# A minibinder against PurQ, substitution by substitution

The target was the phosphoribosylformylglycinamidine synthase subunit PurQ from Thermus thermophilus.

Target sequence: MRWAIVRFPGANCDEDARFALEKAGIRAEFVWHTERDLRGFDGVFLPGGFSYGDYLRAGALAAKSPVMEAVRRFAEEGRYVVGVCNGFQILTEAGLLPGALLANLNLHFTCKEVGVRVERNDLPFTRLYPRGQVLRLPIAHGEGRYYADPETLARLEGEGLVVFRYAPLKDEADYNPNGSLHDIAGIVSEKGNVLGMMPHPERAVDEVLGNTDGLPFFLGLVKEVAR

Starting binder sequence: MSEEVKELKKLVISTLKNSDDVEEIYKIVAKEMLKLLYKHEDDRDMYDQIGKLVELFMALIWKKANQ

In silico complex, binder last:
């Protein structure tokens, strides 16, 4: 199994994505943002990038990179695409997922561990978690507030497209770190193959990184079971 | 290691040493890292060197934020 990790100018978590994929036994290869061909890959990872000050222009430019034309075709063929943090923004900018990521409601950069509840476990990304499990995942962003208009939110909820929500770890009342609507931390495309999320599972795959709650996310990608 | 990467590394170390304000640290360091990443966007070896320092910075800022 081979996954492409796209390198955009300004990417900052691409090595973390490589480490996480390789720890799960996946062959991970960097693909430059000018590449137009993703044939031979089983999945594509869009890593996080710097998202303060200049991020908006970098994200908009990344969504228009030559590689995104190939990513769109890859997604249309039903193959896996994962965008984390800035990668989630790139997916919304490219029209592969609905909504937008806006400035955090408090207008501050946040960098902490948050509770993230698994809303469905019938996807490769979540099949190794019990449904309803609250994961401890790191976040690091200033523009992580998920926004969508009411019609889009109703569709996301009604079609079961919310995969992750912010949730309390220890009964804290202030568990939503950025003001994301409906506590949305991650969503999936209608086909179930394009995932966008703000928390970083790739930074929770080793005790040196803080915890391993993110490792099952990657391990689930290699379990091609009919059972 | 190039002179630019050495200078960036010194900035990362000094900024983390001289402040506990994670937002301010991120703002200062991210700005300089973005400058170099765009300057060298077509130089894969330079991009790799900067990228490793970026990975280290993100790990250190994460630890500082969650102490």
């Amino acid at each position: 199994m081979r996954w492409a990790i796209v390198r955009f100018p300004g990417a900052n978590c691409d090595e973390d994505a490589r480490f996480a994929l390789e720890k799960a036994g996946i062959r991970a290869e960097f693909v430059w943002h000018t590449e137009r061909d993703l044939r031979g890959f089983d999945g594509v990872f869009l890593p996080g990038g710097f998202s303060y000050g200049d991020y908006l222009r970098a994200g908009a430019l990344a969504a228009k990179s030559p590689v995104m034309e190939a990513v769109r075709r890859f997604a249309e063929e039903g193959r896996y695409v994962v965008g984390v943090c800035n990668g989630f923004q790139i997916l919304t900018e490219a029209g592969l997922l609905p909504g937008a990521l806006l400035a955090n409601l408090n207008l501050h950069f946040t960098c902490k561990e948050v509770g993230v509840r698994v809303e469905r476990n019938d996807l490769p990304f979540t099949r190794l978690y019990p449904r309803g499990q609250v994961l401890r995942l790191p976040i690091a962003h200033g523009e992580g507030r998920y926004y969508a208009d009411p019609e889009t939110l109703a569709r996301l909820e009604g079609e079961g497209l919310v995969v992750f929500r912010y949730a309390p770890l220890k009964d804290e009342a202030d568990y939503n770190p950025n003001g994301s609507l409906h506590d949305i931390a991650g969503i999936v495309s209608e086909k179930g193959n394009v995932l966008g999320m703000m928390p970083h599972p790739e930074r929770a795959v080793d005790e040196v990184l803080g915890n391993t709650d993110g490792l099952p996310f990657f391990l689930g990608l290699v379990k091609e079971v009919a059972r | 290691m190039s002179e630019e990467v050495k200078e960036l590394k010194k900035l990362v170390i000094s900024t983390l040493k001289n402040s506990d304000d994670v937002e301010e640290i991120y703002k200062i360091v991210a700005k300089e890292m973005l400058k170099l990443l765009y300057k060298h966007e077509d130089d894969r070896d330079m991009y790799d060197q900067i990228g490793k320092l970026v990975e280290l910075f993100m790990a250190l800022i994460w630890k500082k934020a969650n102490q």

All structures were modelled, and all effects on binding were predicted by scoring those models rather than measured.

## The binder's second and third helices

Trial 1 applied Y26V/A30F/W62R to the starting design, changing two positions in helix 2 and one in helix 3. The start could not be placed reliably on the target, so its residues had no assignable contacts. The variant ranked worse. Its placement was also uncertain, leaving no structural explanation.

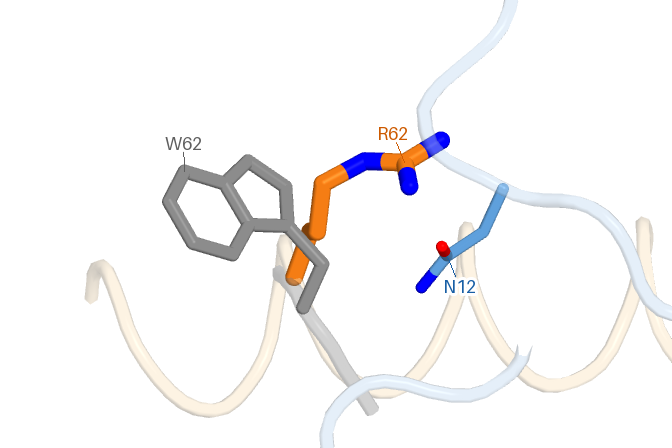
W62R near target Asn12, with the old binder laid onto the new pose; in close-ups the old side chain is gray, the new one orange and target residues blue. The close-ups each come from a single predicted structure, whose polar contacts are dashed; only those that persist from model to model count as bonds in the text.

Trial 2 made R44M/Y47S in helix 3 of the start, replacing a charged and an aromatic side chain, neither with known partners. The pair was predicted to impair binding. No dependable binding mode emerged, and the two effects could not be separated.

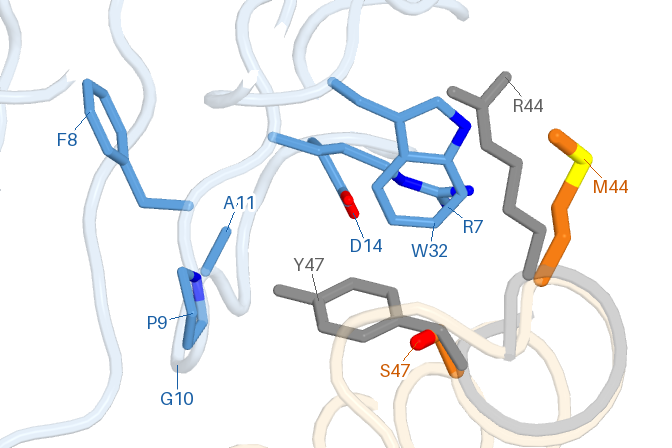
Y47S and R44M with target Arg7, Phe8, Pro9, Asp14 and Trp32.

Trial 3 changed binder Tyr47 alone, enlarging its ring with Y47W. This was inferior to the start by the score. A larger aromatic evidently did not help here, but without a settled position on the target, the model could not show why.

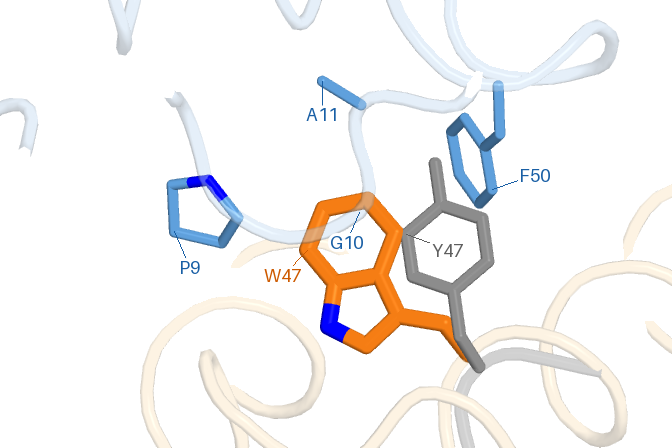
Y47W near target Pro9, Gly10, Ala11 and Phe50, with the old binder laid onto the new pose.

Trial 4 combined L37F/A59D, putting a ring in helix 2 and an acid in helix 3 where the old contacts were likewise unknown. It was predicted to improve binding and became the running best. The binder now had a definite placement: its Phe37 rested against target Pro9 and Gly10, and its Asp59 formed a salt bridge with target Arg203, despite lying near the target's negative Asp16. Proline and glycine offer a shallow surface that suits a flat ring, so the packing, the charge pair or both may have anchored the binder.

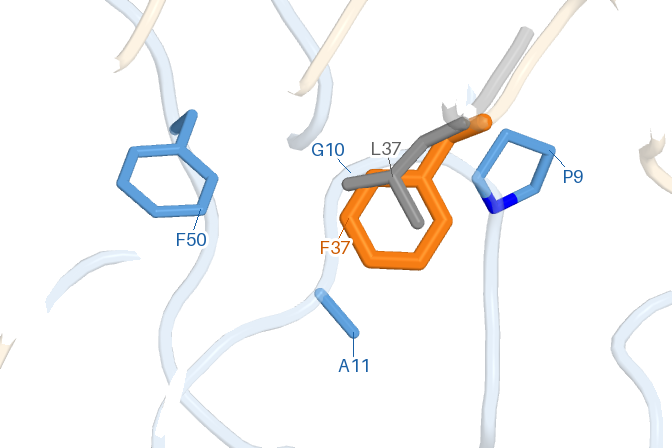
L37F with target Pro9, Gly10, Ala11 and Phe50.

## The target loops around Pro9 and Phe50

Trial 5, Y47F, removed the hydroxyl from binder Tyr47, which lay against target Arg7, Pro9 and Trp32 and hydrogen-bonded to the backbone of target Phe8. The substitution was predicted to be harmless, but offered no gain and was not kept. Phe47 retained the packing and lost the hydrogen bond, while binder Tyr26 gained one to the backbone of target Ser51. The ring may have mattered more than its hydroxyl, or shifts elsewhere may have compensated.

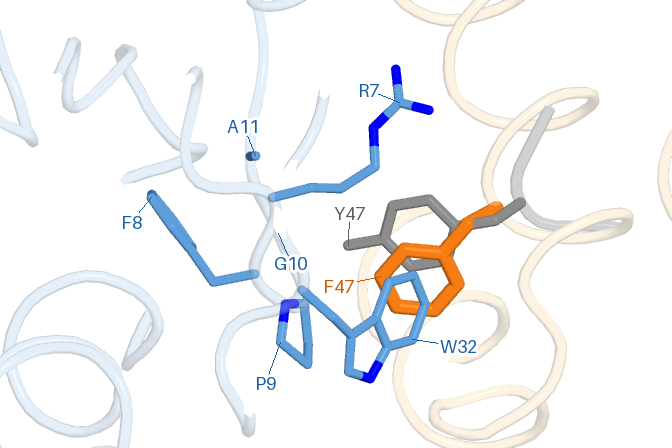
Y47F with target Arg7, Phe8, Pro9 and Trp32.

Trial 6 was L34V/F57L/N66Y. Binder Leu34 and Phe57 both pressed on target Phe50, whereas Asn66 only grazed target Lys112 and Glu113. The variant ranked far worse than the running best and no longer had a reliable placement. Shrinking two side chains around the same target ring plausibly loosened the hydrophobic packing, although the new tyrosine could also have contributed.

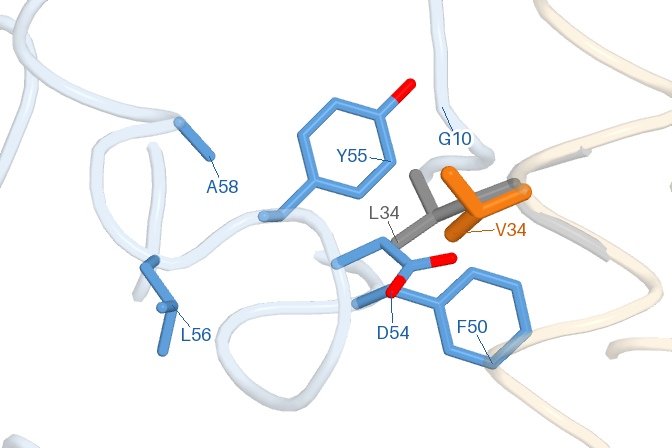
L34V with target Gly10, Phe50, Tyr55 and Leu56.

Trial 7 introduced K27V/E41Y. Binder Lys27 lay along target Tyr52, and Glu41, in the loop between helices 2 and 3, made only glancing contact with target Pro9 and Trp32. This design was expected to be a much weaker binder, and its placement too became uncertain. Lysine's long hydrocarbon stem can cover a ring, while valine is short and less comfortable in a helix. That was one possible cause, but neither substitution was tested alone.

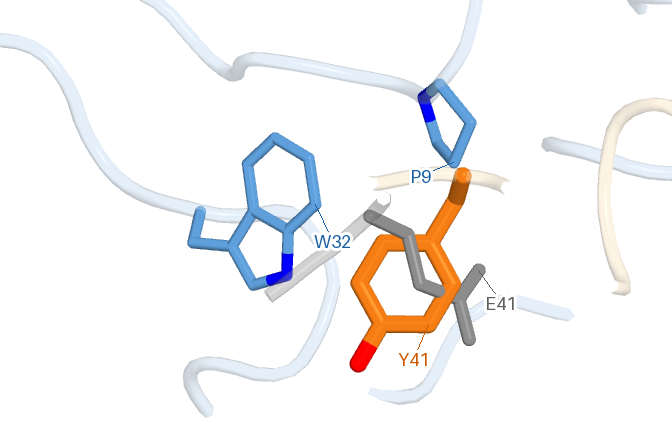
E41Y with target Pro9 and Trp32.

## The target's acidic patch and His108 loop

Trial 8 made G51R/V54A in helix 3. Binder Gly51 scarcely reached target Glu15, and Val54 contacted target Asn12 and Phe50. The result was superior by the score, and both substitutions were carried forward. Arg51 lay against target Asp14 and Glu15 and formed a salt bridge with the latter, though it also approached the target's positive Arg7. Ala54 kept the valine's partners, and binder Tyr47 gained a hydrogen bond to target Asp14. The charge pair may have helped, as may a steadier helix, since arginine and alanine favor helices more than glycine and valine do.

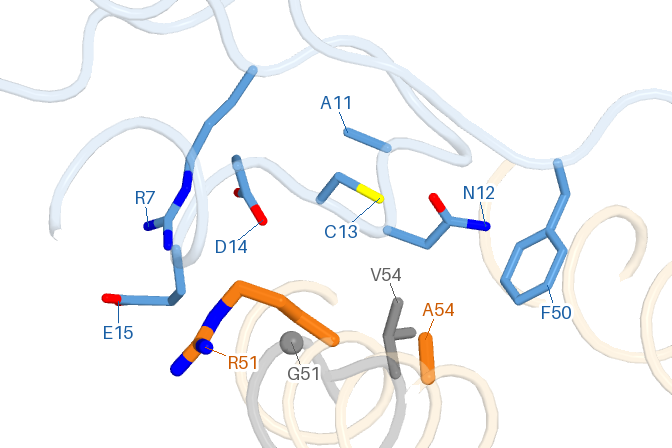
V54A and G51R with target Arg7, Asn12, Asp14, Glu15 and Phe50.

Trial 9 was the single substitution E23T in helix 2. Binder Glu23 touched target His108 and Phe109, hydrogen-bonding to the histidine and to the backbone of the phenylalanine. The change was predicted to improve binding greatly and joined the running best. Thr23 kept the backbone hydrogen bond and still touched His108, though without bonding to it. Elsewhere, binder Ile61 reached target Phe109, and binder Asn66 gained a hydrogen bond to the backbone of target Cys111. The shorter, uncharged side chain perhaps let both helices settle against this part of the target.

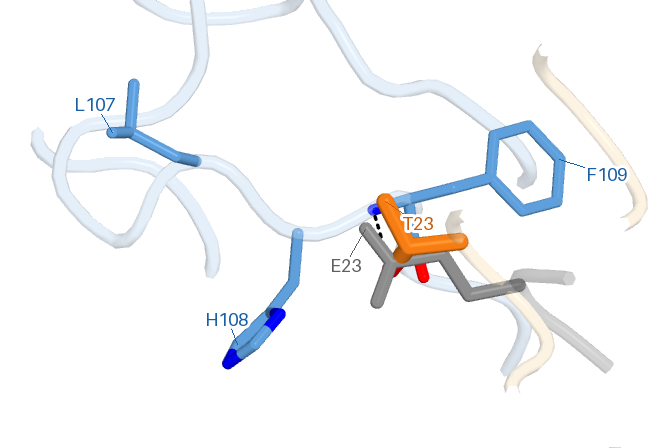
E23T with target Leu107, His108 and Phe109.

Trial 10 rearranged charges with E41K/R51S/E55R. Binder Glu41 hydrogen-bonded through its backbone to target His33, Arg51 paired with target Glu15 but sat near target Arg7, and Glu55 touched target Glu15 close to the similarly charged Asp14. The variant ranked better and became the running best. Lys41 kept the backbone bond, Ser51 made little contact, and Arg55 formed a salt bridge with target Asp16. Binder Asp48 also paired with target Arg7, and binder Tyr47 regained its bond to the target's Phe8 backbone. Moving the arginine one helical turn probably matched the target's charges better, although no substitution could be credited individually.

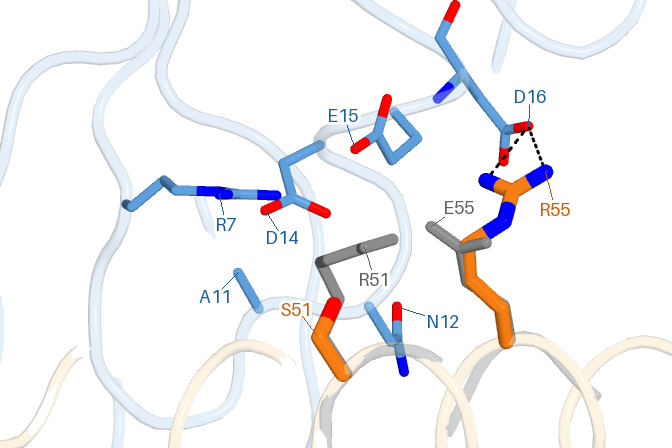
R51S and E55R with target Arg7, Asp14, Glu15 and Asp16.

## The hydrophobic center and its rim

Trial 11 exchanged two isoleucines for their isomer with I50L/I61L. Binder Ile50 had no consistent target partner, and Ile61 touched target Phe109. The variant ranked about level with the running best and was not adopted. Leu50 likewise lacked a partner, while Leu61 touched target Cys111 as well as Phe109. Helix 2 lost some contact with target Tyr52, Tyr55 and Leu56, so small gains and losses may have cancelled.

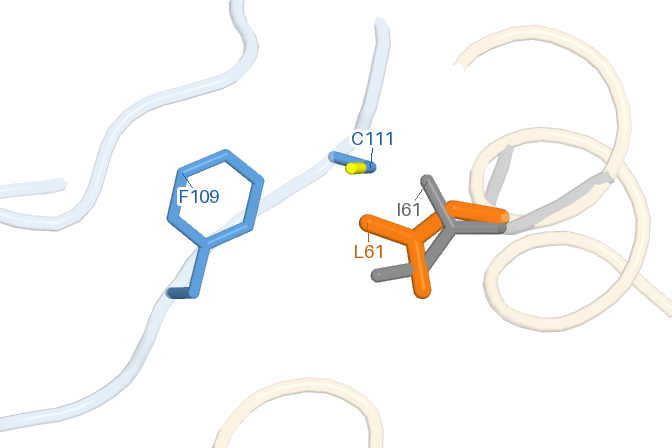
I61L with target Phe109 and Cys111.

Trial 12, M33F, altered binder Met33, another neighbor of target Phe50. It was predicted to be neutral, and the methionine stayed. Phe33 met the same target ring, suggesting that either large hydrophobic side chain could do this job.

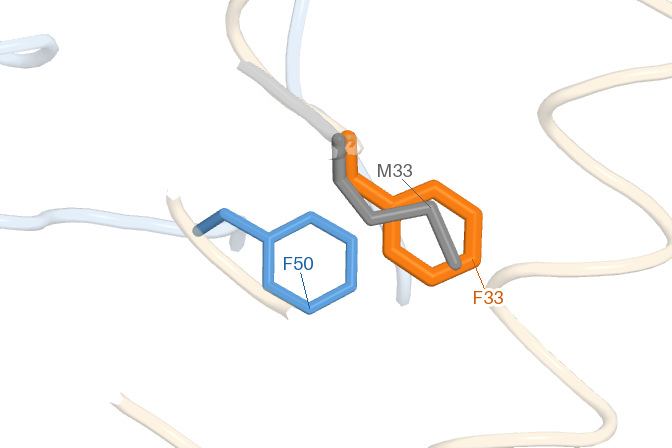
M33F with target Phe50.

Trial 13 made K41V/N66E. The backbone of binder Lys41 hydrogen-bonded to target His33, and binder Asn66 bonded to the backbone of target Cys111. The pair was predicted to be harmful. Val41 preserved its bond, which needed no particular side chain, but Glu66 made no lasting contact with the target. Losing the asparagine's bond was a plausible cause, even though binder Trp62 gained contact with target Ile139 and Ala140; a cost from removing the lysine could not be excluded.

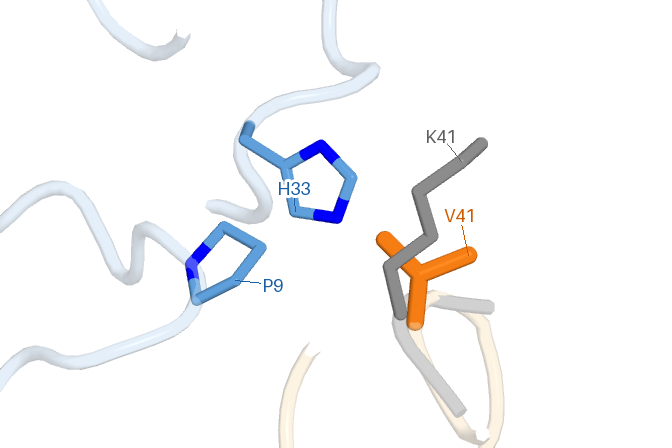
K41V with target Pro9 and His33.

Trial 14 was L34M/R44T/S51R. Binder Leu34 nestled among target Phe50, Ser51 and Leu56, Arg44 lay on target Trp32, and the binder's own Ser51 lightly brushed target Arg7 and Asp14. The variant was inferior by the score. Met34 kept Phe50 but traded its other partners for target Gly10 and Tyr55, while binder Lys31 and Lys35 lost contact with that tyrosine. Thr44 still touched Trp32, and Arg51 again paired with target Glu15 near Arg7. Disturbed packing along helix 2 may have been responsible. Arg51 had been part of a gain in trial 8, but perhaps had less to offer once binder Arg55 served the acidic patch.

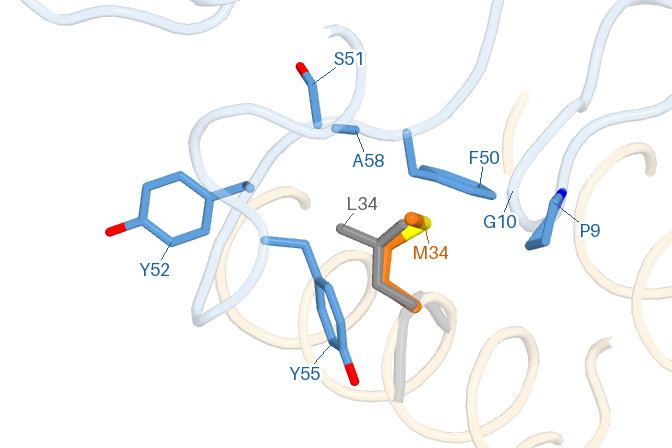
L34M with target Gly10, Phe50, Ser51, Tyr52 and Tyr55.

Trial 15 introduced T23Y/I61T. Binder Thr23 touched target His108 and hydrogen-bonded to the backbone of target Phe109, a residue that binder Ile61 also contacted. The design was expected to be a far weaker binder than the running best. Tyr23 touched both target residues and bonded to target Tyr52, but the backbone bond was gone. Thr61 left Phe109 and only skimmed target Cys111. Extra bulk at position 23, lost hydrophobic cover at 61, or both probably spoiled the fit to this loop.

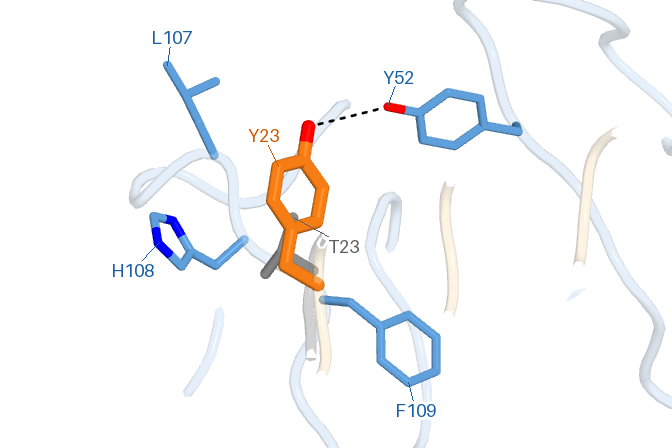
T23Y with target Tyr52, Leu107, His108 and Phe109.

## The interface as a whole

The best design overall came from trial 10. It carried E23T/L37F/E41K/G51S/V54A/E55R/A59D relative to the start, ranked far better, and had a confidently modelled interface.

Final binder sequence: MSEEVKELKKLVISTLKNSDDVTEIYKIVAKEMLKLFYKHKDDRDMYDQISKLARLFMDLIWKKANQ

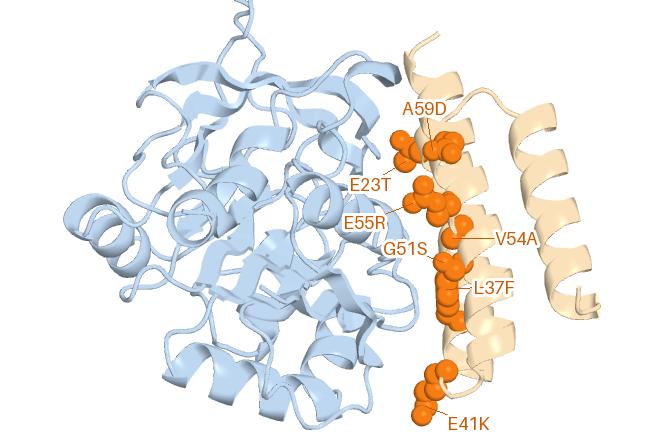
The whole final complex, with the target pale blue, the binder pale orange and side chains that differ from the start as orange spheres.

The predictions favored a binder that surrounded target Phe50 with nonpolar surface, supplied by Tyr26, Ala30, Met33, Leu34, Phe37, Ala54, Phe57 and Met58. Position 33 also accepted phenylalanine. Nearby, they favored a ring at binder position 37 over target Pro9 and Gly10, and tyrosine or phenylalanine at 47 against target Arg7 and Trp32.

Around target Phe109, they favored threonine at binder position 23, the only substitution with an isolated gain, along with isoleucine or leucine at 61 and a hydrogen-bonding asparagine at 66. The preferred charges complemented the target's: binder Asp48 faced Arg7, binder Arg55 faced Asp16, and binder Asp59 faced Arg203.

The predictions argued against shrinking binder Leu34 and Phe57, replacing Lys27 with valine, and placing a bulky ring at 23, a small polar residue at 61 or an acid at 66. Those warnings all came from combined substitutions, so they applied more firmly to the combinations than to any single position.